The target was a FixJ family two-component response regulator from Burkholderiaceae: MVWFTLVVDDDAAVRTAIAGLLNSLGWDVRLFASGSEVLRSNIISDAACLITDVRMPDVTGVELHDRIVRQGNAVPTIFITAFPTPDLRATLKKDGVVAIFEKPVDANELADCIDQILGKP

The starting antibody Fv, numbered sequentially along each chain, was: VH: QITLKESGPTLVKPTQTLTLTCTFSGFSLADLSGIASWIRQPPGKALEWLASILPENYKTNNPSLKSRLTVTKDTSKNQVVLTMTNMDPVDTATYYCARAGNNRYRRWVFDIWGQGTLVTVSS VL: DIQMTQSPSSLSTSVGDRVTITCRASQDIRSYLAWYQQKPGKAPKLLIYAASNLQSGVASRFSGSGSGTDFTFTISSLQPEDVATYFCQQARRVPLTFGQGTKLEIK

Here is the predicted structure of the unmutated complex.
Amino acid sequence: MVWFTLVVDDDAAVRTAIAGLLNSLGWDVRLFASGSEVLRSNIISDAACLITDVRMPDVTGVELHDRIVRQGNAVPTIFITAFPTPDLRATLKKDGVVAIFEKPVDANELADCIDQILGKP
Amino acid sequence: QITLKESGPTLVKPTQTLTLTCTFSGFSLADLSGIASWIRQPPGKALEWLASILPENYKTNNPSLKSRLTVTKDTSKNQVVLTMTNMDPVDTATYYCARAGNNRYRRWVFDIWGQGTLVTVSS
Amino acid sequence: DIQMTQSPSSLSTSVGDRVTITCRASQDIRSYLAWYQQKPGKAPKLLIYAASNLQSGVASRFSGSGSGTDFTFTISSLQPEDVATYFCQQARRVPLTFGQGTKLEIK
């Protein structure tokens, strides 16, 4: 039974880079260009974790996470951002948020985080 | 060979804070082999999930009780601790700790349970 | 919240009989359903996970089926040690919720 991770970022280069890293760790990956696509997909309850950009058109990463939590989907969430401000870090101090990474994401730090929350696939 | 045991007071007065400890044997909480959870059962009633804690900074609580619940883990003592504030007679129940699996179909399925501890809330 | 409704609330039958208990979810839970056995004064014991998968060490006379909202638990040939209360539990969304239970007795 193969478990998968979700990656949401409106930047295709970032999606591809993160997917490559997760694939190299043995995880299947499902890629989305927007929070709206994730919400329509109805696969959140199946996912091992969510990796999402903070700033995205339409549905932000924070709004995506809040909606997922309201739906009762208890999926561990990792945020990535180009500009981690103190206000953003304070906003993201809540249950279900495992980590916040500054872009470009350090491959070793993300890999360690995934291993700590999920172990090996 | 993994076992869980609940410990704490069996009688609590209304408005007091309940603290229950779940001690794990047969594996180390530092090895992150599953999801620790608290579940209660009022006499003659259905089980009610209270809270779960996963590895590192991931906790989830029953929304109806969220303001009253704190769950923490202490890996040095191999323990998970539940704190529940403002106890009321309706909170009288057997309190269980349990472990859920760590994969797609077992994440929220409790395959190992403690024996349970009855907590009575009464003046 | 997803409500779980079991039927029947109690059941009395004979050793060797086939037992069927049903569980209905108020929302689609796909196959995220577990069945537990609980004897008086004891913690629940997991029997079935993911609607139809037998937990390791559980007797093969226990089985489960269904998906979506309608689920069935079956004991193919009732044994004396099967006297217990049986619960379903949805595992798709928090809050995790349990059925009210079915008390099984032997005539």
């Amino acid at each position: 039974m193969v478990w998968f991770t979700l990656v949401v970022d409106d930047d295709a280069a970032v999606r591809t880079a993160i997917a490559g890293l997760l694939n190299s760790l043995g995880w299947d990956v499902r890629l989305f260009a927007s929070g709206s696509e994730v919400l329509r997909s109805n696969i959140i309850s199946d996912a091992a974790c969510l990796i999402t950009d903070v700033r995205m058109p339409d549905v932000t990463g924070v709004e995506l996470h809040d909606r997922i939590v309201r739906q009762g989907n208890a999926v561990p969430t990792i945020f990535i951002t180009a500009f981690p401000t103190p206000d953003l870090r304070a906003t993201l101090k809540k249950d279900g948020v495992v980590a916040i990474f500054e872009k470009p994401v350090d491959a070793n730090e993300l890999a360690d985080c995934i291993d700590q929350i999920l172990g090996k696939p | 060979q993994i076992t869980l045991k609940e410990s704490g007071p069996t009688l609590v007065k209304p408005t007091q804070t309940l603290t229950l400890t779940c001690t794990f044997s047969g594996f180390s909480l530092a090895d992150l082999s599953g999801i620790a959870s608290w579940i209660r059962q009022p006499p003659g009633k259905a089980l009610e999930w209270l809270a779960s804690i996963l590895p590192e900074n991931y906790k989830t609580n029953n929304p109806s009780l969220k303001s009253r619940l704190t769950v923490t883990k202490d890996t040095s003592k191999n323990q998970v601790v539940l704190t529940m504030t403002n106890m009321d007679p309706v909170d009288t129940a057997t309190y269980y700790c349990a472990r859920a699996g760590n994969n797609r179909y077992r994440r929220w399925v409790f395959d190992i349970w403690g024996q349970g501890t009855l907590v009575t809330v009464s003046s | 919240d997803i409500q779980m409704t079991q039927s029947p609330s109690s059941l009395s039958t004979s050793v060797g009989d086939r037992v069927t208990i049903t569980c209905r979810a108020s929302q689609d839970i796909r196959s995220y359903l577990a069945w537990y056995q609980q004897k008086p004064g004891k913690a629940p014991k997991l029997l079935i996970y993911a609607a139809s998968n037998l937990q390791s060490g559980v007797a093969s006379r226990f089985s489960g089926s269904g998906s979506g909202t309608d689920f069935t638990f079956t004991i193919s040939s009732l044994q004396p040690e099967d006297v217990a209360t049986y619960f379903c539990q949805q595992a798709r969304r928090v809050p995790l919720t349990f059925g009210q239970g079915t008390k099984l007795e032997i005539k």

Every structure and every effect on binding described here was predicted by computation rather than measured.

The first round made the heavy-chain edits R104L/R107S in CDR-H3. Arg104 had rested on the target's Trp3 and formed a salt bridge with Asp46, while Arg107 had lain against Trp3, Ala48 and Pro76 and hydrogen-bonded to the Ala48 backbone. The modelled interface deteriorated, and both edits were dropped. The variant could not be placed reliably on the target. Loss of the arginines' polar contacts was a plausible cause, though neither edit could be blamed alone.

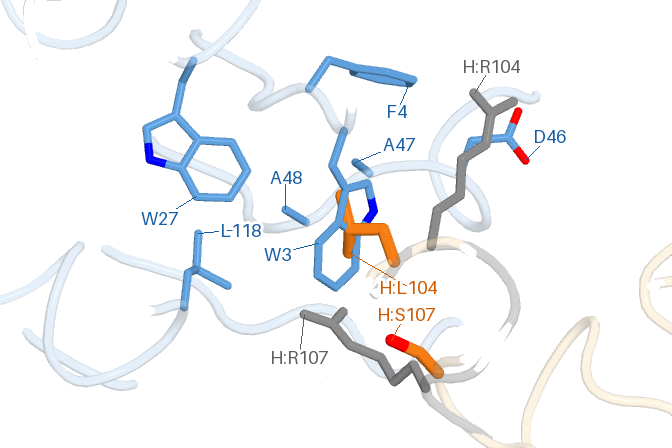
Heavy-chain R104L/R107S, overlaid on the earlier pose near target Trp3, Asp46 and Ala48, with old side chains gray, new ones orange and target residues blue. Only one of the repeated predictions is pictured each time, with dashes for its possible hydrogen bonds; the description keeps to bonds found in a majority of the models.

Round two tried heavy-chain E56L in CDR-H2, where the glutamate had only grazed the target's Val98 and Gln116. The edit was predicted to boost binding greatly and gave the best design so far. Leu56 settled against target Gln116 and Ile117, probably because this largely nonpolar patch suited a hydrocarbon better than a carboxylate, which is costly to strip of water.

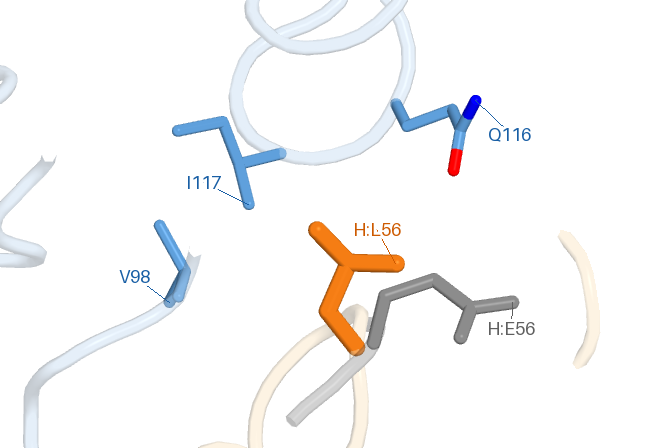
Heavy-chain E56L beside target Val98, Gln116 and Ile117.

In round three, heavy-chain R107Y replaced the arginine that touched target Trp3, Ala48 and Pro76. The modelled interaction got much weaker, so Arg107 stayed. No dependable pose emerged, but tyrosine presumably could not reproduce the flexible reach of arginine or its hydrogen bonding to the target backbone.

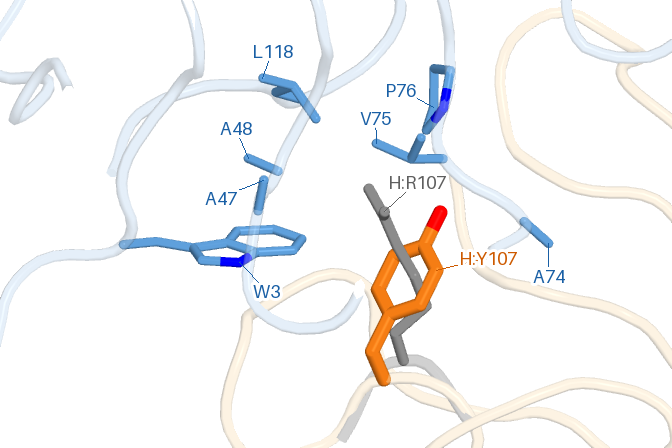
Heavy-chain R107Y, overlaid on the earlier pose near target Trp3, Ala48 and Pro76.

Heavy-chain N102I, in round four, changed a CDR-H3 asparagine that had hydrogen-bonded to the backbone of target Ile117. The modelled interface deteriorated sharply, and the edit was discarded. The variant's position was uncertain; a branched hydrocarbon may have been a poor substitute for a small polar amide.

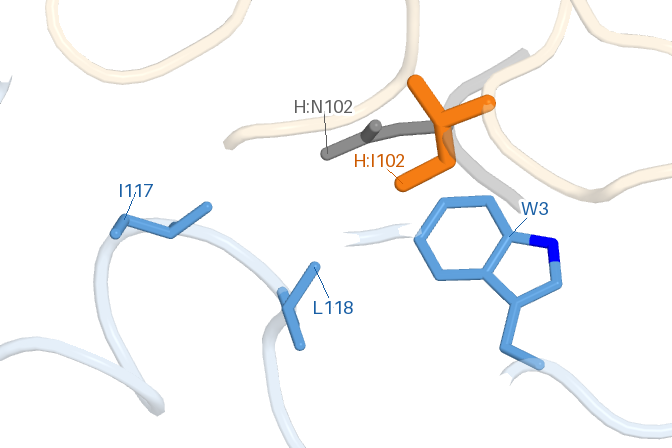
Heavy-chain N102I with target Trp3, Ile117 and Leu118.

Round five moved next door with heavy-chain N103V, at an asparagine that leaned on target Trp3. This was predicted to diminish binding greatly and was not kept. With no trustworthy pose, contacts could not explain the result, although valine's branching near the backbone might have disturbed the loop.

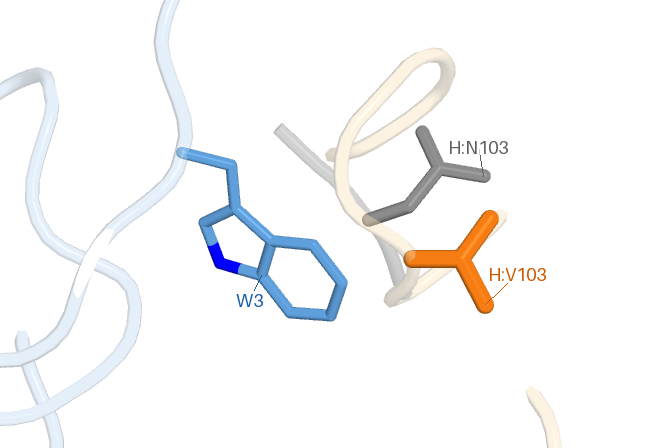
Heavy-chain N103V beside target Trp3.

The sixth round made light-chain R93L in CDR-L3. The arginine had touched target Gly72 and hydrogen-bonded to Asn42 and the Gln71 backbone. The modelled interface improved, and the edit joined heavy-chain E56L in the best design so far. Leu93 gave up the hydrogen bonds and lay along target Gly72 and Asn73, suggesting that covering this loop was worth more than polar contacts for which water could compete.

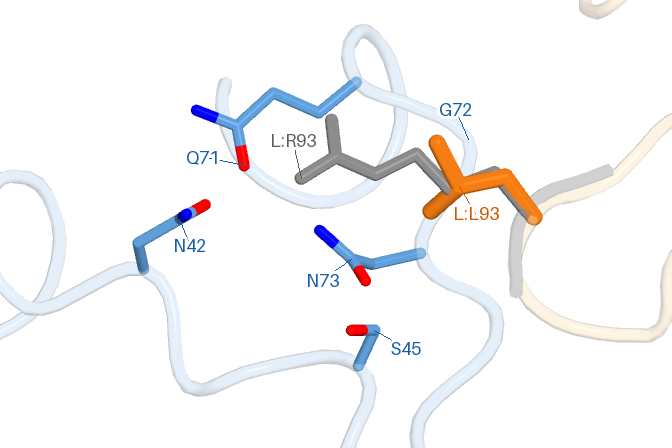
Light-chain R93L among target Asn42, Gln71, Gly72 and Asn73.

Round seven removed a hydroxyl from CDR-H2 with heavy-chain Y58F. The tyrosine had hydrogen-bonded to the backbone of target Ala74 and contacted Ala74, Val75, Pro76, Asp95 and Gly96. Predicted binding was essentially unchanged, and Tyr58 was retained. Phe58 lost the hydrogen bond and the Asp95 contact but reached target Val98, while heavy-chain Thr60 met target Ala74. The ring seemed to matter more than its hydroxyl.

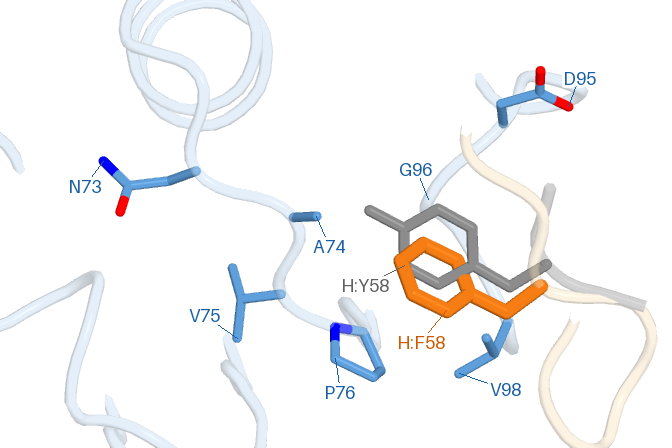
Heavy-chain Y58F with target Ala74, Pro76, Gly96 and Val98.

In round eight came heavy-chain N102D. In the best design so far, Asn102 only brushed target Trp3, Ile117 and Leu118. The modelled interaction became far weaker, and the asparagine remained. Asp102 just skimmed Trp3, and heavy-chain Arg104 lost its contact with target Met1. Since aspartate has nearly the same shape as asparagine, its charge or lack of a hydrogen-bond donor was the likely cost; isoleucine had lacked that donor too.

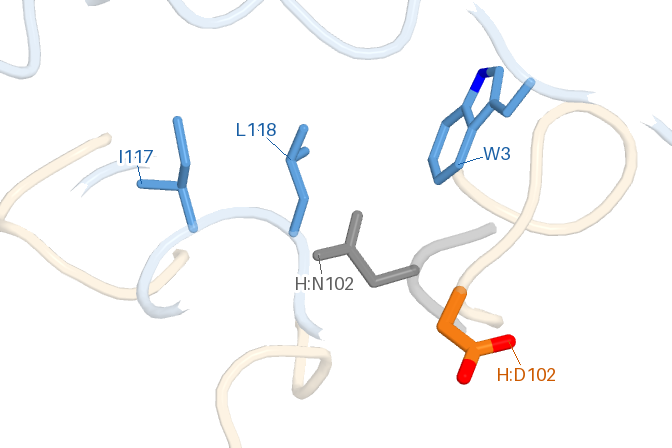
Heavy-chain N102D near target Trp3, Ile117 and Leu118.

Round nine combined N61H/Y32K, in heavy-chain CDR-H2 and light-chain CDR-L1 respectively. Asn61 had made no lasting contact with the target, whereas Tyr32 had touched and hydrogen-bonded to its Asp46. The pair was predicted to boost binding, and both edits were carried forward. Lys32 formed a salt bridge with target Asp46 and a hydrogen bond to the Ser45 backbone, and His61 hydrogen-bonded to target Asp95 through both backbone and side chain. Heavy-chain Tyr58 let go of Asp95, but heavy-chain Lys66 paired with that carboxylate, and heavy-chain Lys59 bonded backbone to backbone with target Gly96. Better partners for the target's aspartates probably explained the gain, though each edit's share was unknown.

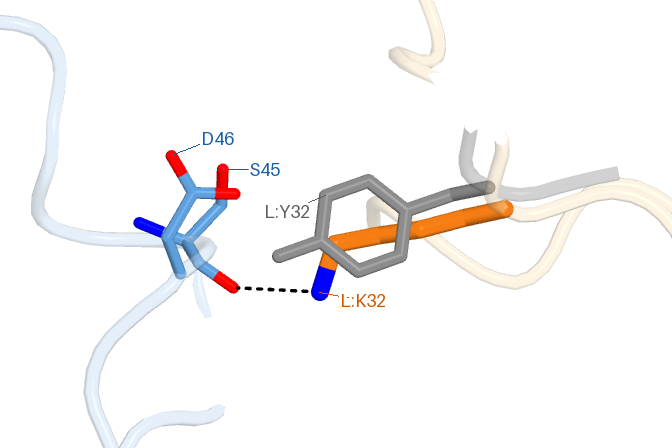
Light-chain Y32K beside target Ser45 and Asp46.

The tenth round tested heavy-chain R104T, where the arginine now lay across target Met1 and Trp3. The modelled interface deteriorated markedly, and the edit was set aside. Thr104 touched only Trp3, and heavy-chain Tyr58 lost contact with target Val98. Threonine was probably too short to cover the start of the target chain.

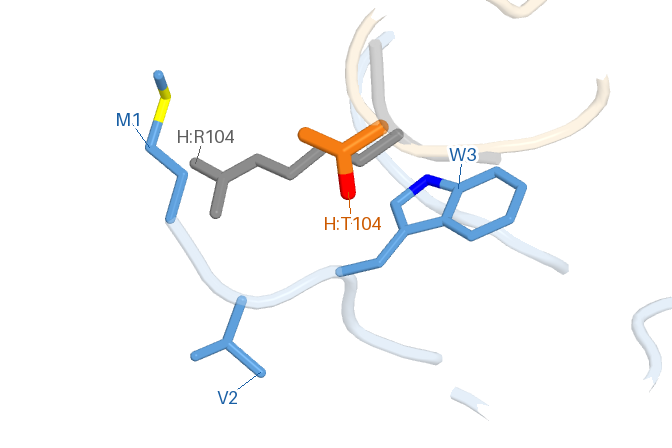
Heavy-chain R104T with target Met1, Val2 and Trp3.

Round eleven introduced N103E/L93T. Heavy-chain Asn103 had been in faint contact with target Trp3, and light-chain Leu93 had covered Gly72 and Asn73. The modelled interaction got weaker, so neither edit was kept. Glu103 still scarcely reached Trp3, and Thr93 held Gly72 but not Asn73, although heavy-chain Arg104 gained a hydrogen bond to the target's Val2 backbone. Either the reduced packing or the added negative charge could have been responsible.

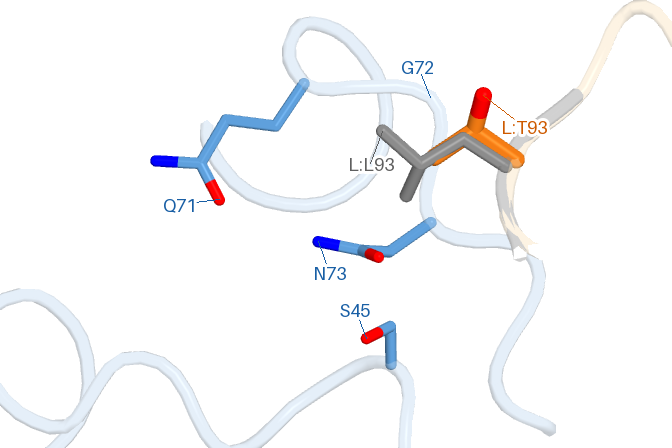
Light-chain L93T near target Gly72 and Asn73.

Heavy-chain Y58L followed in round twelve, replacing the tyrosine that bonded to the target's Ala74 backbone and rested on Pro76, Gly96 and Val98. It was predicted to diminish binding severely and was rejected. The pose shifted, with Leu58 meeting target Val69, Ala74, Val75, Asp95 and Gly96. Heavy-chain Leu56 left target Gln116 and Ile117 for Pro76 and Gly96, and heavy-chain Lys59 lost its backbone bond to Gly96. Given that phenylalanine had been tolerated, a flat aromatic ring appeared to hold CDR-H2 in register.

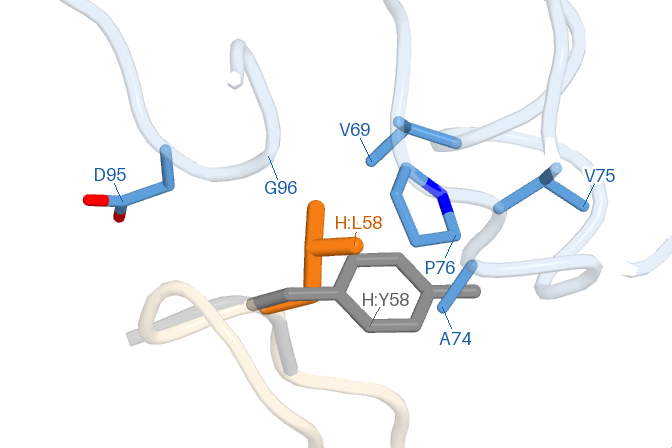
Heavy-chain Y58L near target Val69, Ala74 and Gly96, with the old binder overlaid on the new pose.

Round thirteen made R107F/V94H. Heavy-chain Arg107 had contacted target Trp3, Ala48 and Pro76 and bonded to the Ala47 and Ala48 backbones. Light-chain Val94, in CDR-L3, had sat against target Gly72 and Ala74, sharing a backbone hydrogen bond with Gly72. The modelled interface deteriorated, leaving the best design so far unchanged. Phe107 touched Trp3, Pro76 and Leu118 without the arginine's hydrogen bonds, while His94 kept its backbone bond but packed only against Ala74. These losses, which could not be separated, apparently outweighed new contacts from heavy-chain Leu54 and Asn102 to the target stretch from Ile117 to Gly119.

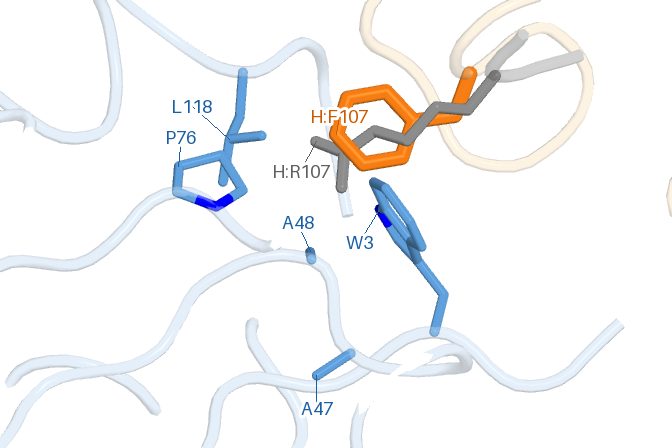
Heavy-chain R107F among target Trp3, Ala47, Ala48, Pro76 and Leu118.

In round fourteen, heavy-chain N103W/R104Y replaced the asparagine that grazed target Trp3 and the arginine that spanned Met1 and Trp3. The modelled interaction got much weaker, and the pair was dropped. No credible arrangement of the complex was found, so the cause stayed unclear, though adjacent bulky rings may have crowded the loop.

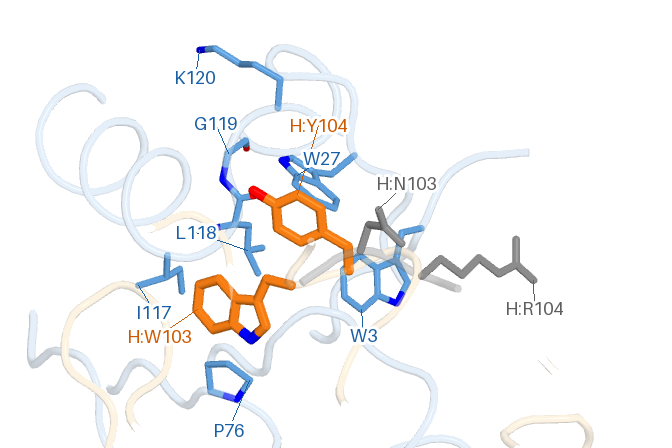
Heavy-chain N103W/R104Y, overlaid on the earlier pose near target Trp3, Trp27 and Leu118.

Round fifteen tried light-chain V94T, at the valine nestled against target Gly72 and Ala74. The edit was predicted to diminish binding substantially, and Val94 stayed. Thr94 kept the backbone bond and added a side-chain hydrogen bond to the Gly72 backbone, but no longer packed against that residue. Histidine had lost the same packing, which suggested that the site preferred a small nonpolar group.

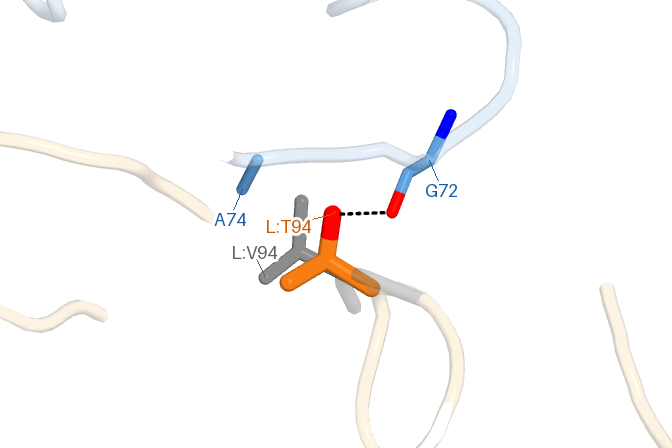
Light-chain V94T beside target Gly72 and Ala74.

The best design overall carried heavy-chain E56L/N61H and light-chain Y32K/R93L, had a confidently modelled interface and was predicted to bind far better than the start: VH: QITLKESGPTLVKPTQTLTLTCTFSGFSLADLSGIASWIRQPPGKALEWLASILPLNYKTHNPSLKSRLTVTKDTSKNQVVLTMTNMDPVDTATYYCARAGNNRYRRWVFDIWGQGTLVTVSS VL: DIQMTQSPSSLSTSVGDRVTITCRASQDIRSKLAWYQQKPGKAPKLLIYAASNLQSGVASRFSGSGSGTDFTFTISSLQPEDVATYFCQQARLVPLTFGQGTKLEIK

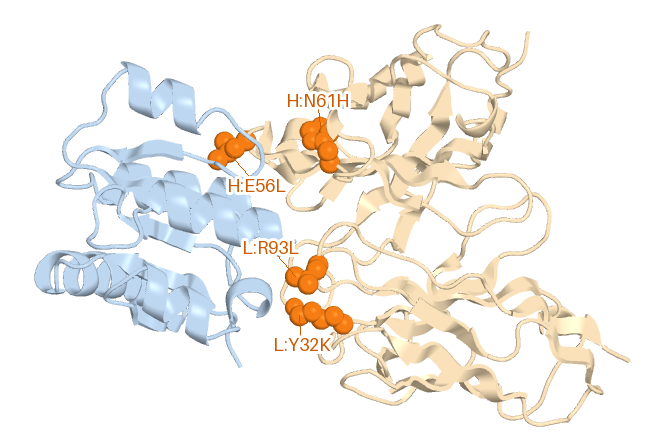
The whole final complex, with the target pale blue, the binder pale orange and side chains that differ from the start as orange spheres.

Taken together, the predictions favored nonpolar side chains at heavy-chain Leu56, against target Val98, Gln116 and Ile117, and at light-chain Leu93 and Val94, along the target loop from Gly72 to Ala74. They called for an aromatic ring at heavy-chain position 58, over target Pro76 and Gly96. Around target Trp3, they preferred the long side chains of heavy-chain Arg104 and Arg107, the latter bonding to the target backbone, with small neutral amides at heavy-chain Asn102 and Asn103. The target's Asp46 and Asp95 were best met by cations and hydrogen-bond donors, including light-chain Lys32 and heavy-chain His61, which were tested only together. The predictions argued against shortening the CDR-H3 arginines or exchanging them for rings, placing branched or acidic residues at the neighboring asparagines, removing the ring at heavy-chain position 58, and making light-chain position 94 polar.